The target is the bacterial addiction module toxin RelE.

Target sequence: MNYSILSTEKFDKLLKRLARKHPSIKSDLTALLTSLQTDPTQGASLGRNCYKVRLAIKSKAKGKSGGARVITHLHISETTVILLTIYDKAEKEDLTPNELEELLAALAL

Starting nanobody, numbered sequentially along the chain: QVQLQESGGGLVQAGGSLRLSCAASGRTFDVKYMGWFRQAPGKEREFVAAIKLSWDLPNYADSVKGRFTISRDNAKNTVYLQMNSLKPEDTAVYYCAASTRPYSLNRYAYWGQGTQVTVSS

This is the structural model for those sequences.
């Protein structure tokens, strides 16, 4: 069973900004999304059916820890993964618990 | 407010390919998704594929994944469905649909008139 992939407007805006800096990021993301459809629980669990998933950025070329992070929310009853946010690891170390709560609250309405 | 016009349907042999197009006009600013549904005689309309217009995020029904590709023209309000490796069970009227809802792939307010696709064995 394949999960549908949806995204928030926050995710879309952040992706657009990152794509200007990292030309390969949309292609890199496509590969991850294919994997998420069959393995929706991948990554580090953040609780609340949310996961932190690593995204390698091929256009960065060198660093290992230089990837991006994608935060997902798994909606099991709708067979859906929602892409909540994305950040460049070089610009942001981690997501705070308050930030996660804010992202989830935005989904409610 | 949104008008949708499909084209590209026709008769094709099994294993063949067709490309459907759907042009959107009118008040298209609020459209979040465009997609394709199909309906075979005596069956309910079923989801085929959709694309999120903000960054071209696609979703596909399991029955067509790997064979069909949804895409759009960056400069136009037009989406395409490339249908490869067609099978007789793909025979249906294909409808273009548009939605202003950001978090649902199954609630569409605007529909085209449909285009017939017939796949012969």
């Amino acid at each position: 069973m394949n999960y549908s992939i949806l995204s928030t407007e926050k995710f879309d805006k952040l992706l657009k900004r990152l794509a200007r800096k990292h030309p390969s990021i949309k292609s890199d993301l496509t590969a991850l999304l294919t994997s998420l459809q069959t393995d929706p629980t991948q990554g580090a669990s953040l609780g609340r059916n949310c996961y932190k998933v690593r995204l390698a950025i091929k256009s960065k070329a060198k660093g290992k820890s230089g990837g991006a992070r994608v935060i997902t929310h798994l909606h099991i009853s709708e067979t859906t993964v929602i892409l909540l946010t994305i950040y460049d690891k070089a610009e942001k170390e981690d997501l705070t618990p308050n930030e996660l709560e804010e992202l989830l609250a935005a989904l409610a309405l | 407010q949104v008008q949708l016009q499909e084209s590209g349907g026709g008769l094709v042999q099994a294993g063949g390919s067709l490309r459907l197009s759907c042009a959107a006009s009118g008040r298209t600013f609020d459209v979040k998704y465009m997609g394709w549904f199909r309906q075979a005689p005596g069956k309910e309309r079923e989801f085929v594929a959709a694309i999120k217009l903000s960054w071209d995020l696609p979703n596909y029904a399991d029955s067509v994944k790997g064979r069909f590709t949804i895409s759009r023209d960056n400069a136009k309000n037009t989406v395409y469905l490339q249908m490869n490796s067609l099978k007789p069970e793909d025979t249906a009227v294909y409808y273009c649909a548009a939605s202003t809802r950001p978090y649902s792939l199954n609630r569409y307010a605007y529909w085209g008139q449909g285009t017939q696709v017939t796949v012969s064995s």

Every structure and binding outcome here comes from prediction, and none has been measured.

Q: The first mutant puts tryptophan in place of the binder's Tyr33 (CDR1), which grazes target Leu6, and valine in place of Leu57 (CDR2), which rests on target Ile5 and Leu6. Is it at least as good as the starting design?

A: No, it is predicted to fall far short. No reliable pose emerges, so contacts cannot explain the loss.

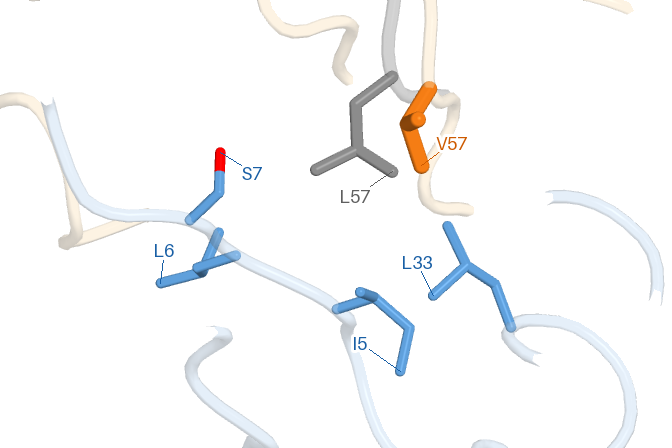
Valine in place of Leu57 near target Ile5 and Leu6, with the old side chain gray, the new one orange and the target blue. Each close-up shows one of several predicted models, with close polar atoms joined by dashes; some don't hold up in repeat predictions, and the text doesn't count them.

Q: In CDR3, Pro102 brushes target Ser7 and Tyr103 lies against target Thr8. Do aspartate in place of Pro102 and valine in place of Tyr103 strengthen binding?

A: Yes, stronger binding is predicted, and both are carried forward. Asp102 meets target Thr8 and Glu9, hydrogen-bonding to the Glu9 backbone despite their like charges. Val103 settles on target Leu6 and Ile82, a natural match for a nonpolar side chain. Either could drive the gain.

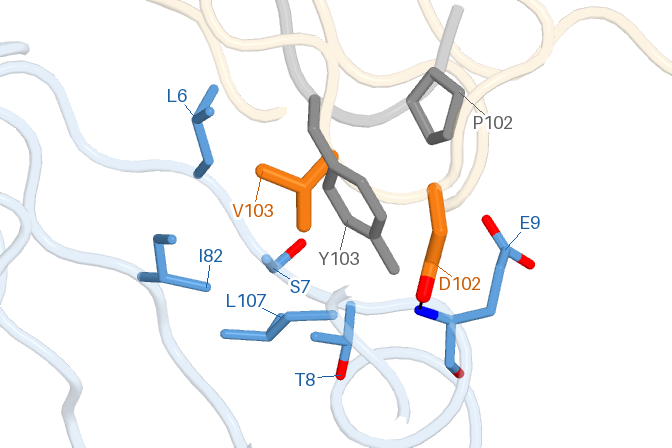
Aspartate at 102 and valine at 103, near target Leu6, Thr8, Glu9 and Ile82.

Q: Ser54 in CDR2 hydrogen-bonds to target Asp12, and Val103 covers target Leu6 and Ile82. What is the net effect of glycine in place of Ser54 and alanine in place of Val103?

A: A large predicted loss, with no dependable pose. Removing a hydroxyl and trimming a hydrophobic contact could both contribute.

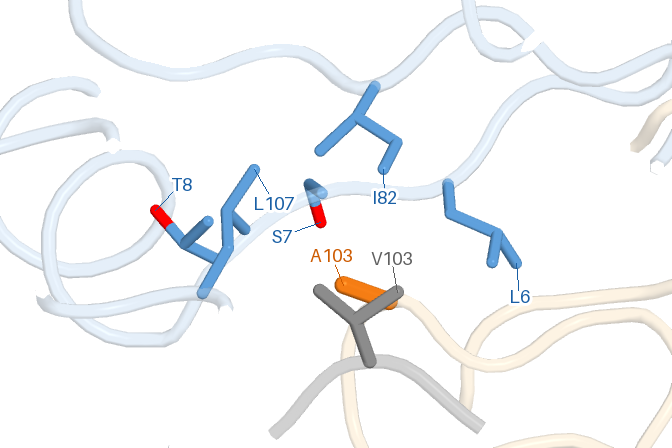
Alanine in place of Val103, near target Leu6 and Ile82.

Q: Lys52 in CDR2 forms a salt bridge with target Asp12 and a hydrogen bond to the Ser7 backbone. Leu105 in CDR3 touches target Leu6, Glu78, Thr80 and Leu109. With leucine in place of Lys52 and serine in place of Leu105, does the mutant hold its own against the best design so far?

A: No, its predicted binding is far weaker. The pose shifts, Leu52 lies on target Ile5, and Ser105 only skims target Glu78. The binder's Ser54 also loses target Asp12. Giving up both a charge pair and a broad packing contact is the likely cost.

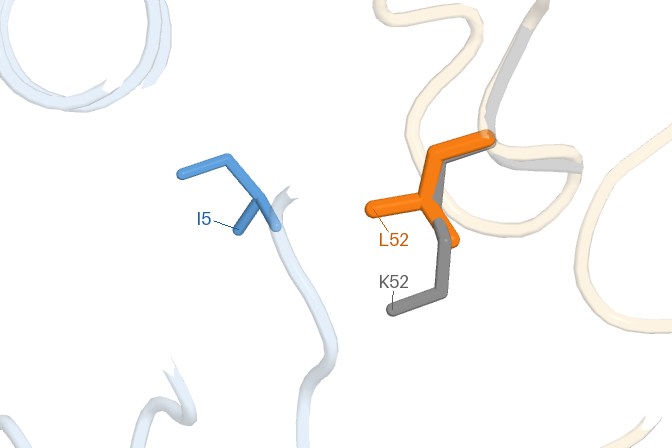
Leucine in place of Lys52 near target Ile5, with the old binder overlaid on the new pose.

Q: Leu57 sits on target Ile5 and Leu6, while Ser104 in CDR3 just reaches target Leu6. Do tyrosine in place of Leu57 and proline in place of Ser104 bring stronger binding?

A: Yes, in the model, and this becomes the best design so far. Tyr57 spans target Ile5 and Leu33, and the framework's Asp62 gains a hydrogen bond to the target's Asn2 backbone. Pro104 still only grazes target Leu6. The ring may cover the nonpolar surface better, and proline may stiffen the loop.

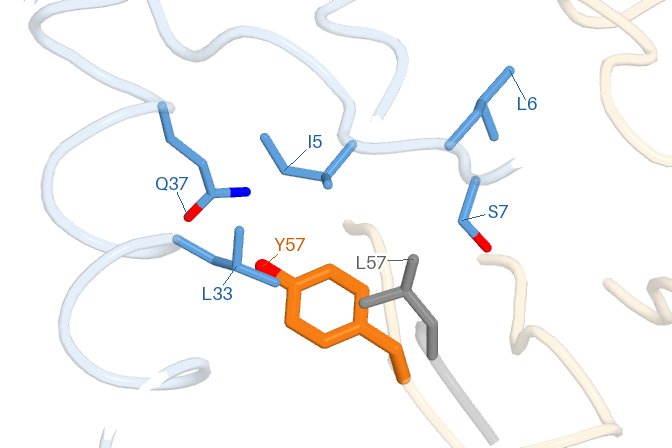
Tyrosine in place of Leu57, near target Ile5, Leu6 and Leu33.

Q: Tyr57 lies across target Ile5 and Leu33, and Arg101 in CDR3 brushes target Ala108. What comes of phenylalanine in place of Tyr57 and isoleucine in place of Arg101?

A: No real net effect is predicted, so neither is kept. Phe57 makes the same contacts, while Ile101 makes no lasting ones. The hydroxyl at 57 looks dispensable.

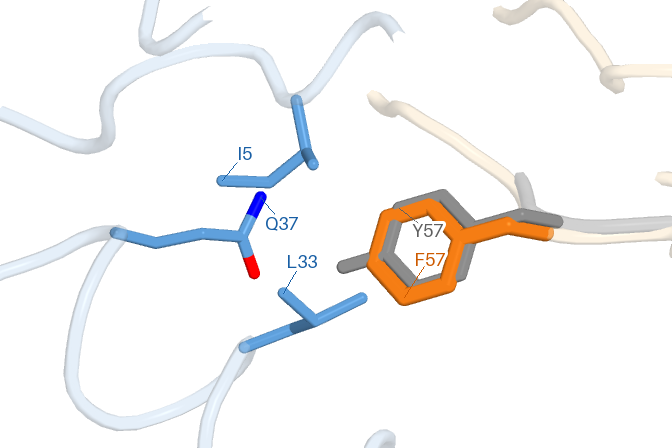
Phenylalanine in place of Tyr57, near target Ile5 and Leu33.

Q: Now isoleucine goes in place of Tyr57, the partner of target Ile5 and Leu33, and glycine in place of Pro104, which skims target Leu6. Does this mutant match the best design so far?

A: No, it is predicted to fall short. Ile57 moves to target Lys26 and Leu29, and the binder's Trp55 loses its Ser7 hydrogen bond and Leu33 contact on the target. Gly104 still skims target Leu6. Disturbed CDR2 packing or a floppier CDR3 may be responsible.

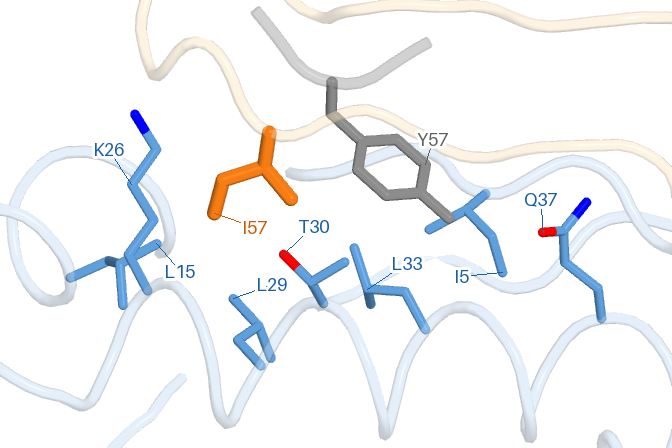
Isoleucine in place of Tyr57, near target Ile5, Lys26, Leu29 and Leu33.

Q: Arg101 grazes target Ala108, and Val103 nestles against target Leu6 and Ile82. Do phenylalanine in place of Arg101 and asparagine in place of Val103 improve binding?

A: No, modelled binding weakens. Phe101 finds no steady partner, and Asn103 touches target Leu107 instead. Since 101 seemed tolerant earlier, the likelier problem is a polar amide where valine covered a hydrophobic patch.

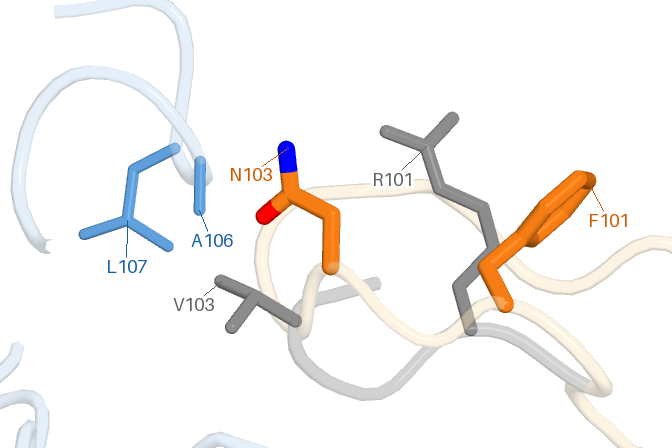
Asparagine at 103 and phenylalanine at 101 near target Ala106 and Leu107, with the old binder overlaid on the new pose.

Q: Val103 contacts target Leu6 and Ile82, and Pro104 lightly touches that Leu6. What is the net effect of glycine in place of Val103 and tyrosine in place of Pro104?

A: A large computed loss. Tyr104 reaches target His75 and Ile82, but Gly103 hardly meets Leu6, and the binder's Arg107 loses a salt bridge with target Glu78. The new ring apparently cannot replace what valine and proline provide.

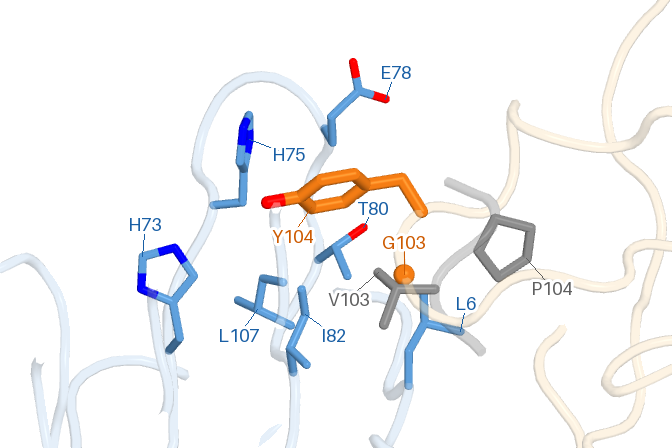
Glycine at 103 and tyrosine at 104, near target Leu6, His75 and Ile82.

Q: Asn106 in CDR3 has no consistent contact with the target. Is threonine in place of Asn106 at least as good?

A: Yes, it is predicted to be about equal, and asparagine stays. Thr106 only brushes target Glu78, probably too lightly to matter.

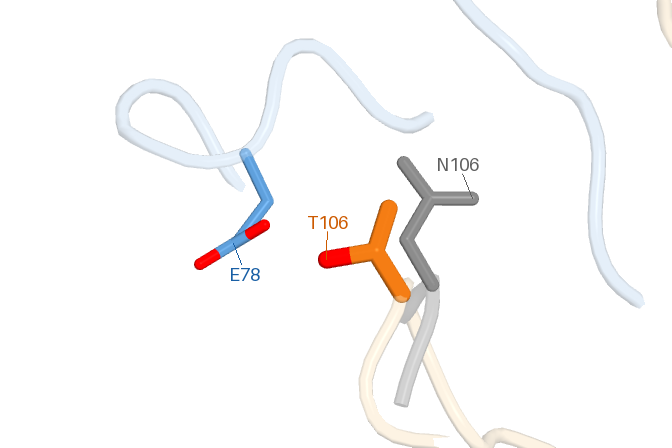
Threonine in place of Asn106, near target Glu78.

Q: In the best design so far, Tyr33 leans on target Leu6 and hydrogen-bonds to the Ser7 backbone. Does phenylalanine in place of Tyr33 give stronger binding?

A: No, predicted binding weakens sharply. Phe33 keeps the Leu6 contact but cannot make the hydrogen bond, and the binder's Arg107 loses its salt bridge with target Glu78. As only a hydroxyl is removed, its bond to the target's backbone is probably important.

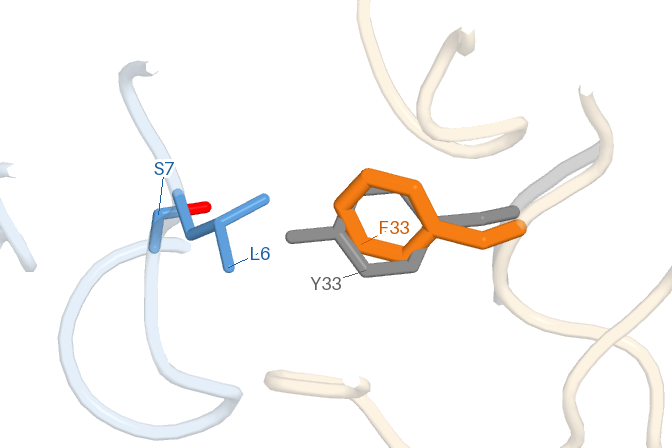
Phenylalanine in place of Tyr33, near target Leu6 and Ser7.

Q: Tyr57 covers target Ile5 and Leu33, and Pro104 grazes target Leu6. What follows from asparagine in place of Tyr57 and leucine in place of Pro104?

A: A steep predicted loss, without a trustworthy pose. A small polar group seems ill suited to that hydrophobic surface, though losing proline may also hurt.

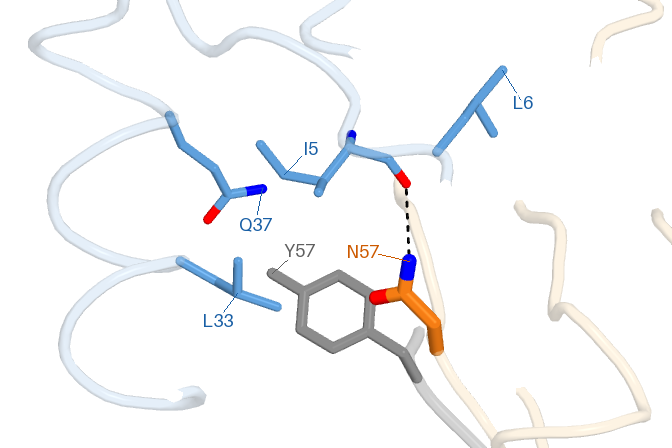
Asparagine in place of Tyr57, near target Ile5 and Leu33.

Q: Met34 in CDR1 makes no steady contact with the target. Does isoleucine in place of Met34 keep pace with the best design so far?

A: Yes, it is predicted to surpass it, and is carried forward. Ile34 has no steady target contact either. Elsewhere, Ser54 packs against target Asp12, while the binder's Asp102 moves away from that like charge and regains its hydrogen bond to the target's Glu9 backbone. The effect looks indirect, perhaps through packing beneath the loops.

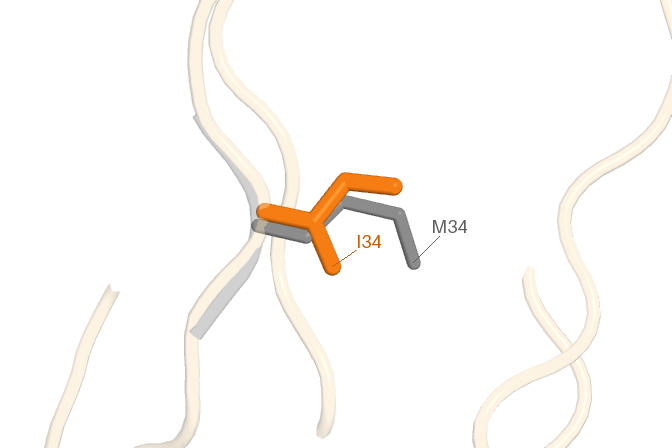
Isoleucine in place of Met34, with no target residue close enough to draw.

Q: Pro104 makes only glancing contact with target Leu6. Does alanine in place of Pro104 tighten binding?

A: No, binding is expected to weaken. Ala104 touches Leu6 just as lightly, so local contacts don't explain it, though the binder's distant Asp62 loses its hydrogen bond to target Asn2. This lone substitution suggests that proline helps by holding the loop in shape.

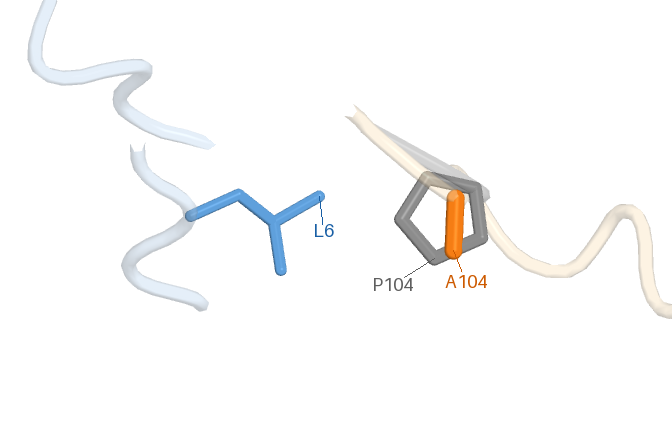
Alanine in place of Pro104, near target Leu6.

Q: Lys32 in CDR1 now just brushes target Glu9, and Val103 rests on target Ile82. What is the net effect of tyrosine in place of Lys32 and aspartate in place of Val103?

A: A heavy predicted loss, and no reliable pose. The mutant removes a positive charge near an acidic residue and puts a negative one at a nonpolar contact. Either could be costly.

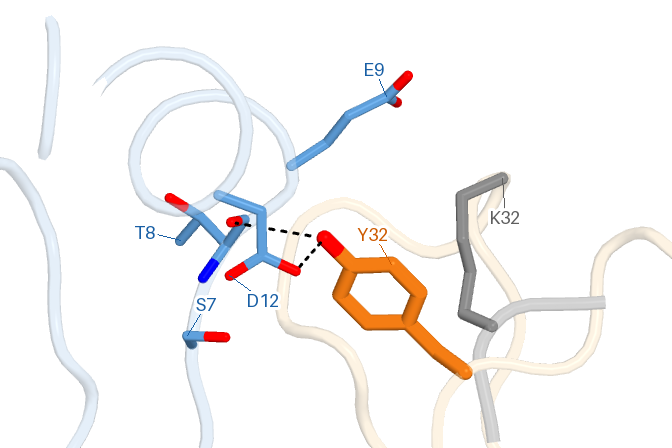
Tyrosine in place of Lys32, near target Glu9 and Asp12.

Q: Lys52 hydrogen-bonds to target Ser7 and pairs with Asp12, while Arg107 in CDR3 now only grazes target Glu78. Does tyrosine in place of both Lys52 and Arg107 at least equal the best design so far?

A: No, it falls far short in the prediction. The pose shifts, and Tyr107 has no steady partner. Tyr52 meets target Leu6 and Ser7 and keeps the backbone hydrogen bond, but the salt bridge is gone. The binder's Tyr33 and Ser54 lose their hydrogen bonds too. As with leucine at 52, the missing charge may unseat this polar network.

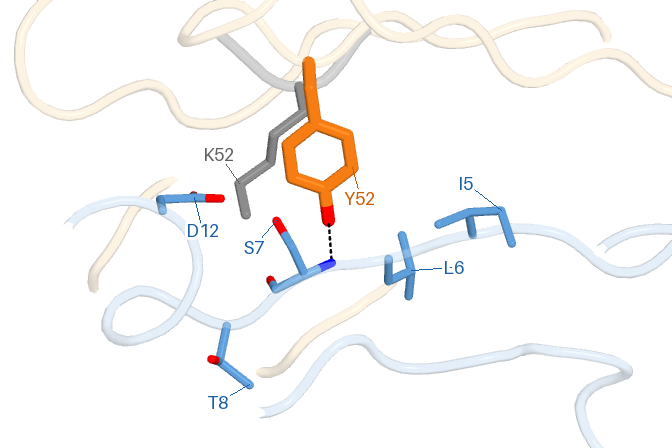
Tyrosine in place of Lys52, near target Leu6, Ser7 and Asp12.

Q: Asp102 touches target Thr8 and hydrogen-bonds to the Glu9 backbone, and Leu105 lies on target Glu78 and Thr80. Do tyrosine in place of Asp102 and threonine in place of Leu105 strengthen binding?

A: No, modelled binding is much weaker. Tyr102 lies against target Thr8 and Glu9 without the hydrogen bond, and the shorter Thr105 keeps only target Glu78. Both lost contacts may count.

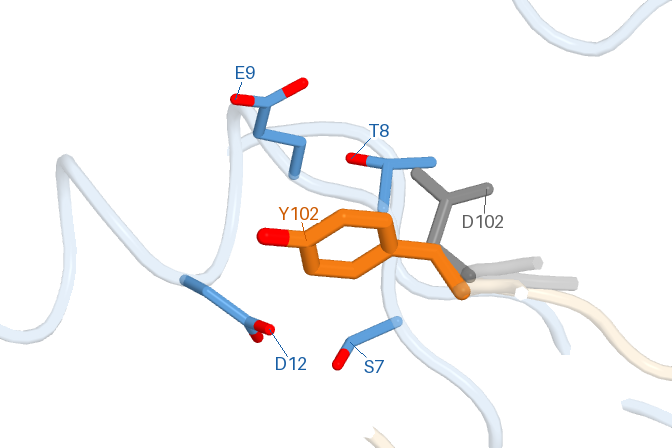
Tyrosine in place of Asp102, near target Thr8 and Glu9.

Q: Lys32 skims target Glu9, and Ser54 sits against target Asp12 and hydrogen-bonds to it. What comes of arginine in place of Lys32 and glutamine in place of Ser54?

A: A large net loss is predicted. Arg32 touches target Glu9 and forms a salt bridge with Asp12, but Gln54 meets Asp12 without a hydrogen bond. Across the interface, the binder's Val103 and Leu105 slip off target Ile82 and Glu78, respectively. The longer side chains may nudge the binder out of its fit.

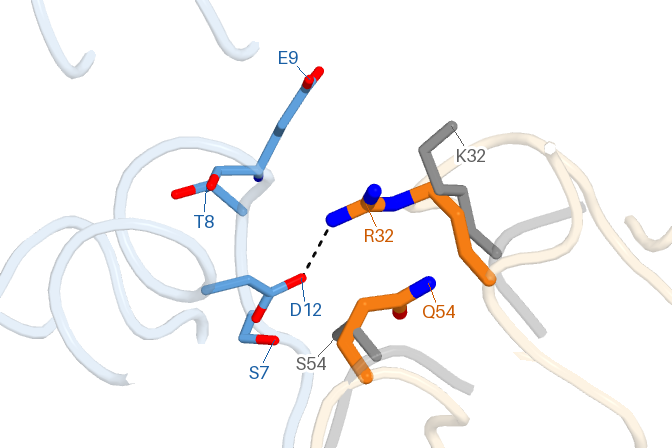
Arginine at 32 and glutamine at 54, near target Glu9 and Asp12.

The best design overall carries Ile34, Tyr57, Asp102, Val103 and Pro104. It has a confidently modelled interface and is predicted to bind far better than the start.

Final sequence: QVQLQESGGGLVQAGGSLRLSCAASGRTFDVKYIGWFRQAPGKEREFVAAIKLSWDYPNYADSVKGRFTISRDNAKNTVYLQMNSLKPEDTAVYYCAASTRDVPLNRYAYWGQGTQVTVSS

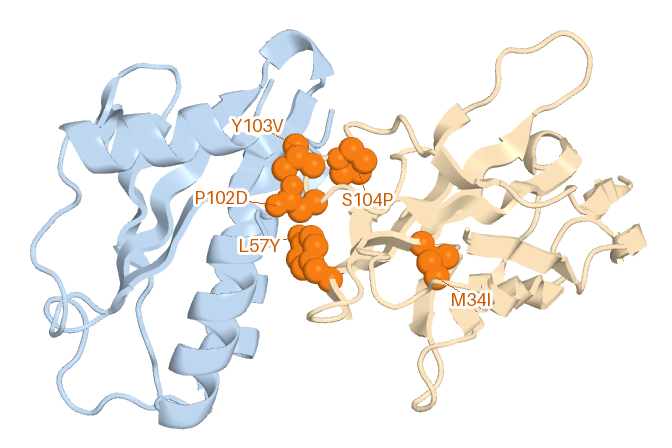
The final complex, with the target pale blue, the binder pale orange and the side chains that differ from the start as orange spheres.

The predictions favor a binder that follows the target's N-terminal strand with hydrogen bonds and covers the hydrophobic surface beside it. Tyr33 bonds to the target's Ser7 backbone, and its hydroxyl is the clearest single requirement. Lys52, Ser54 and Trp55 converge on target Asp12, which appears to want a positive charge and well-placed donors, while Trp55 also covers target Leu15, Leu29 and Leu33. The binder's Asn59, Asp62 and Lys65 bond to target Ile5, Asn2 and Gln37, respectively, though these three and Trp55 are never varied.

On evidence from paired substitutions, the models prefer an aromatic ring at binder position 57 over target Ile5 and Leu33, aspartate at 102 by the target's Glu9 backbone, valine at 103 against target Ile82, and leucine at 105 by target Glu78 and Thr80. Single substitutions support Ile34 and Pro104, which probably help by shaping the binder. The predictions argue against removing the hydroxyl at 33, the charge at 52 or the proline at 104, against replacing Ser54, and against tiny or polar side chains at 57, 103 and 105.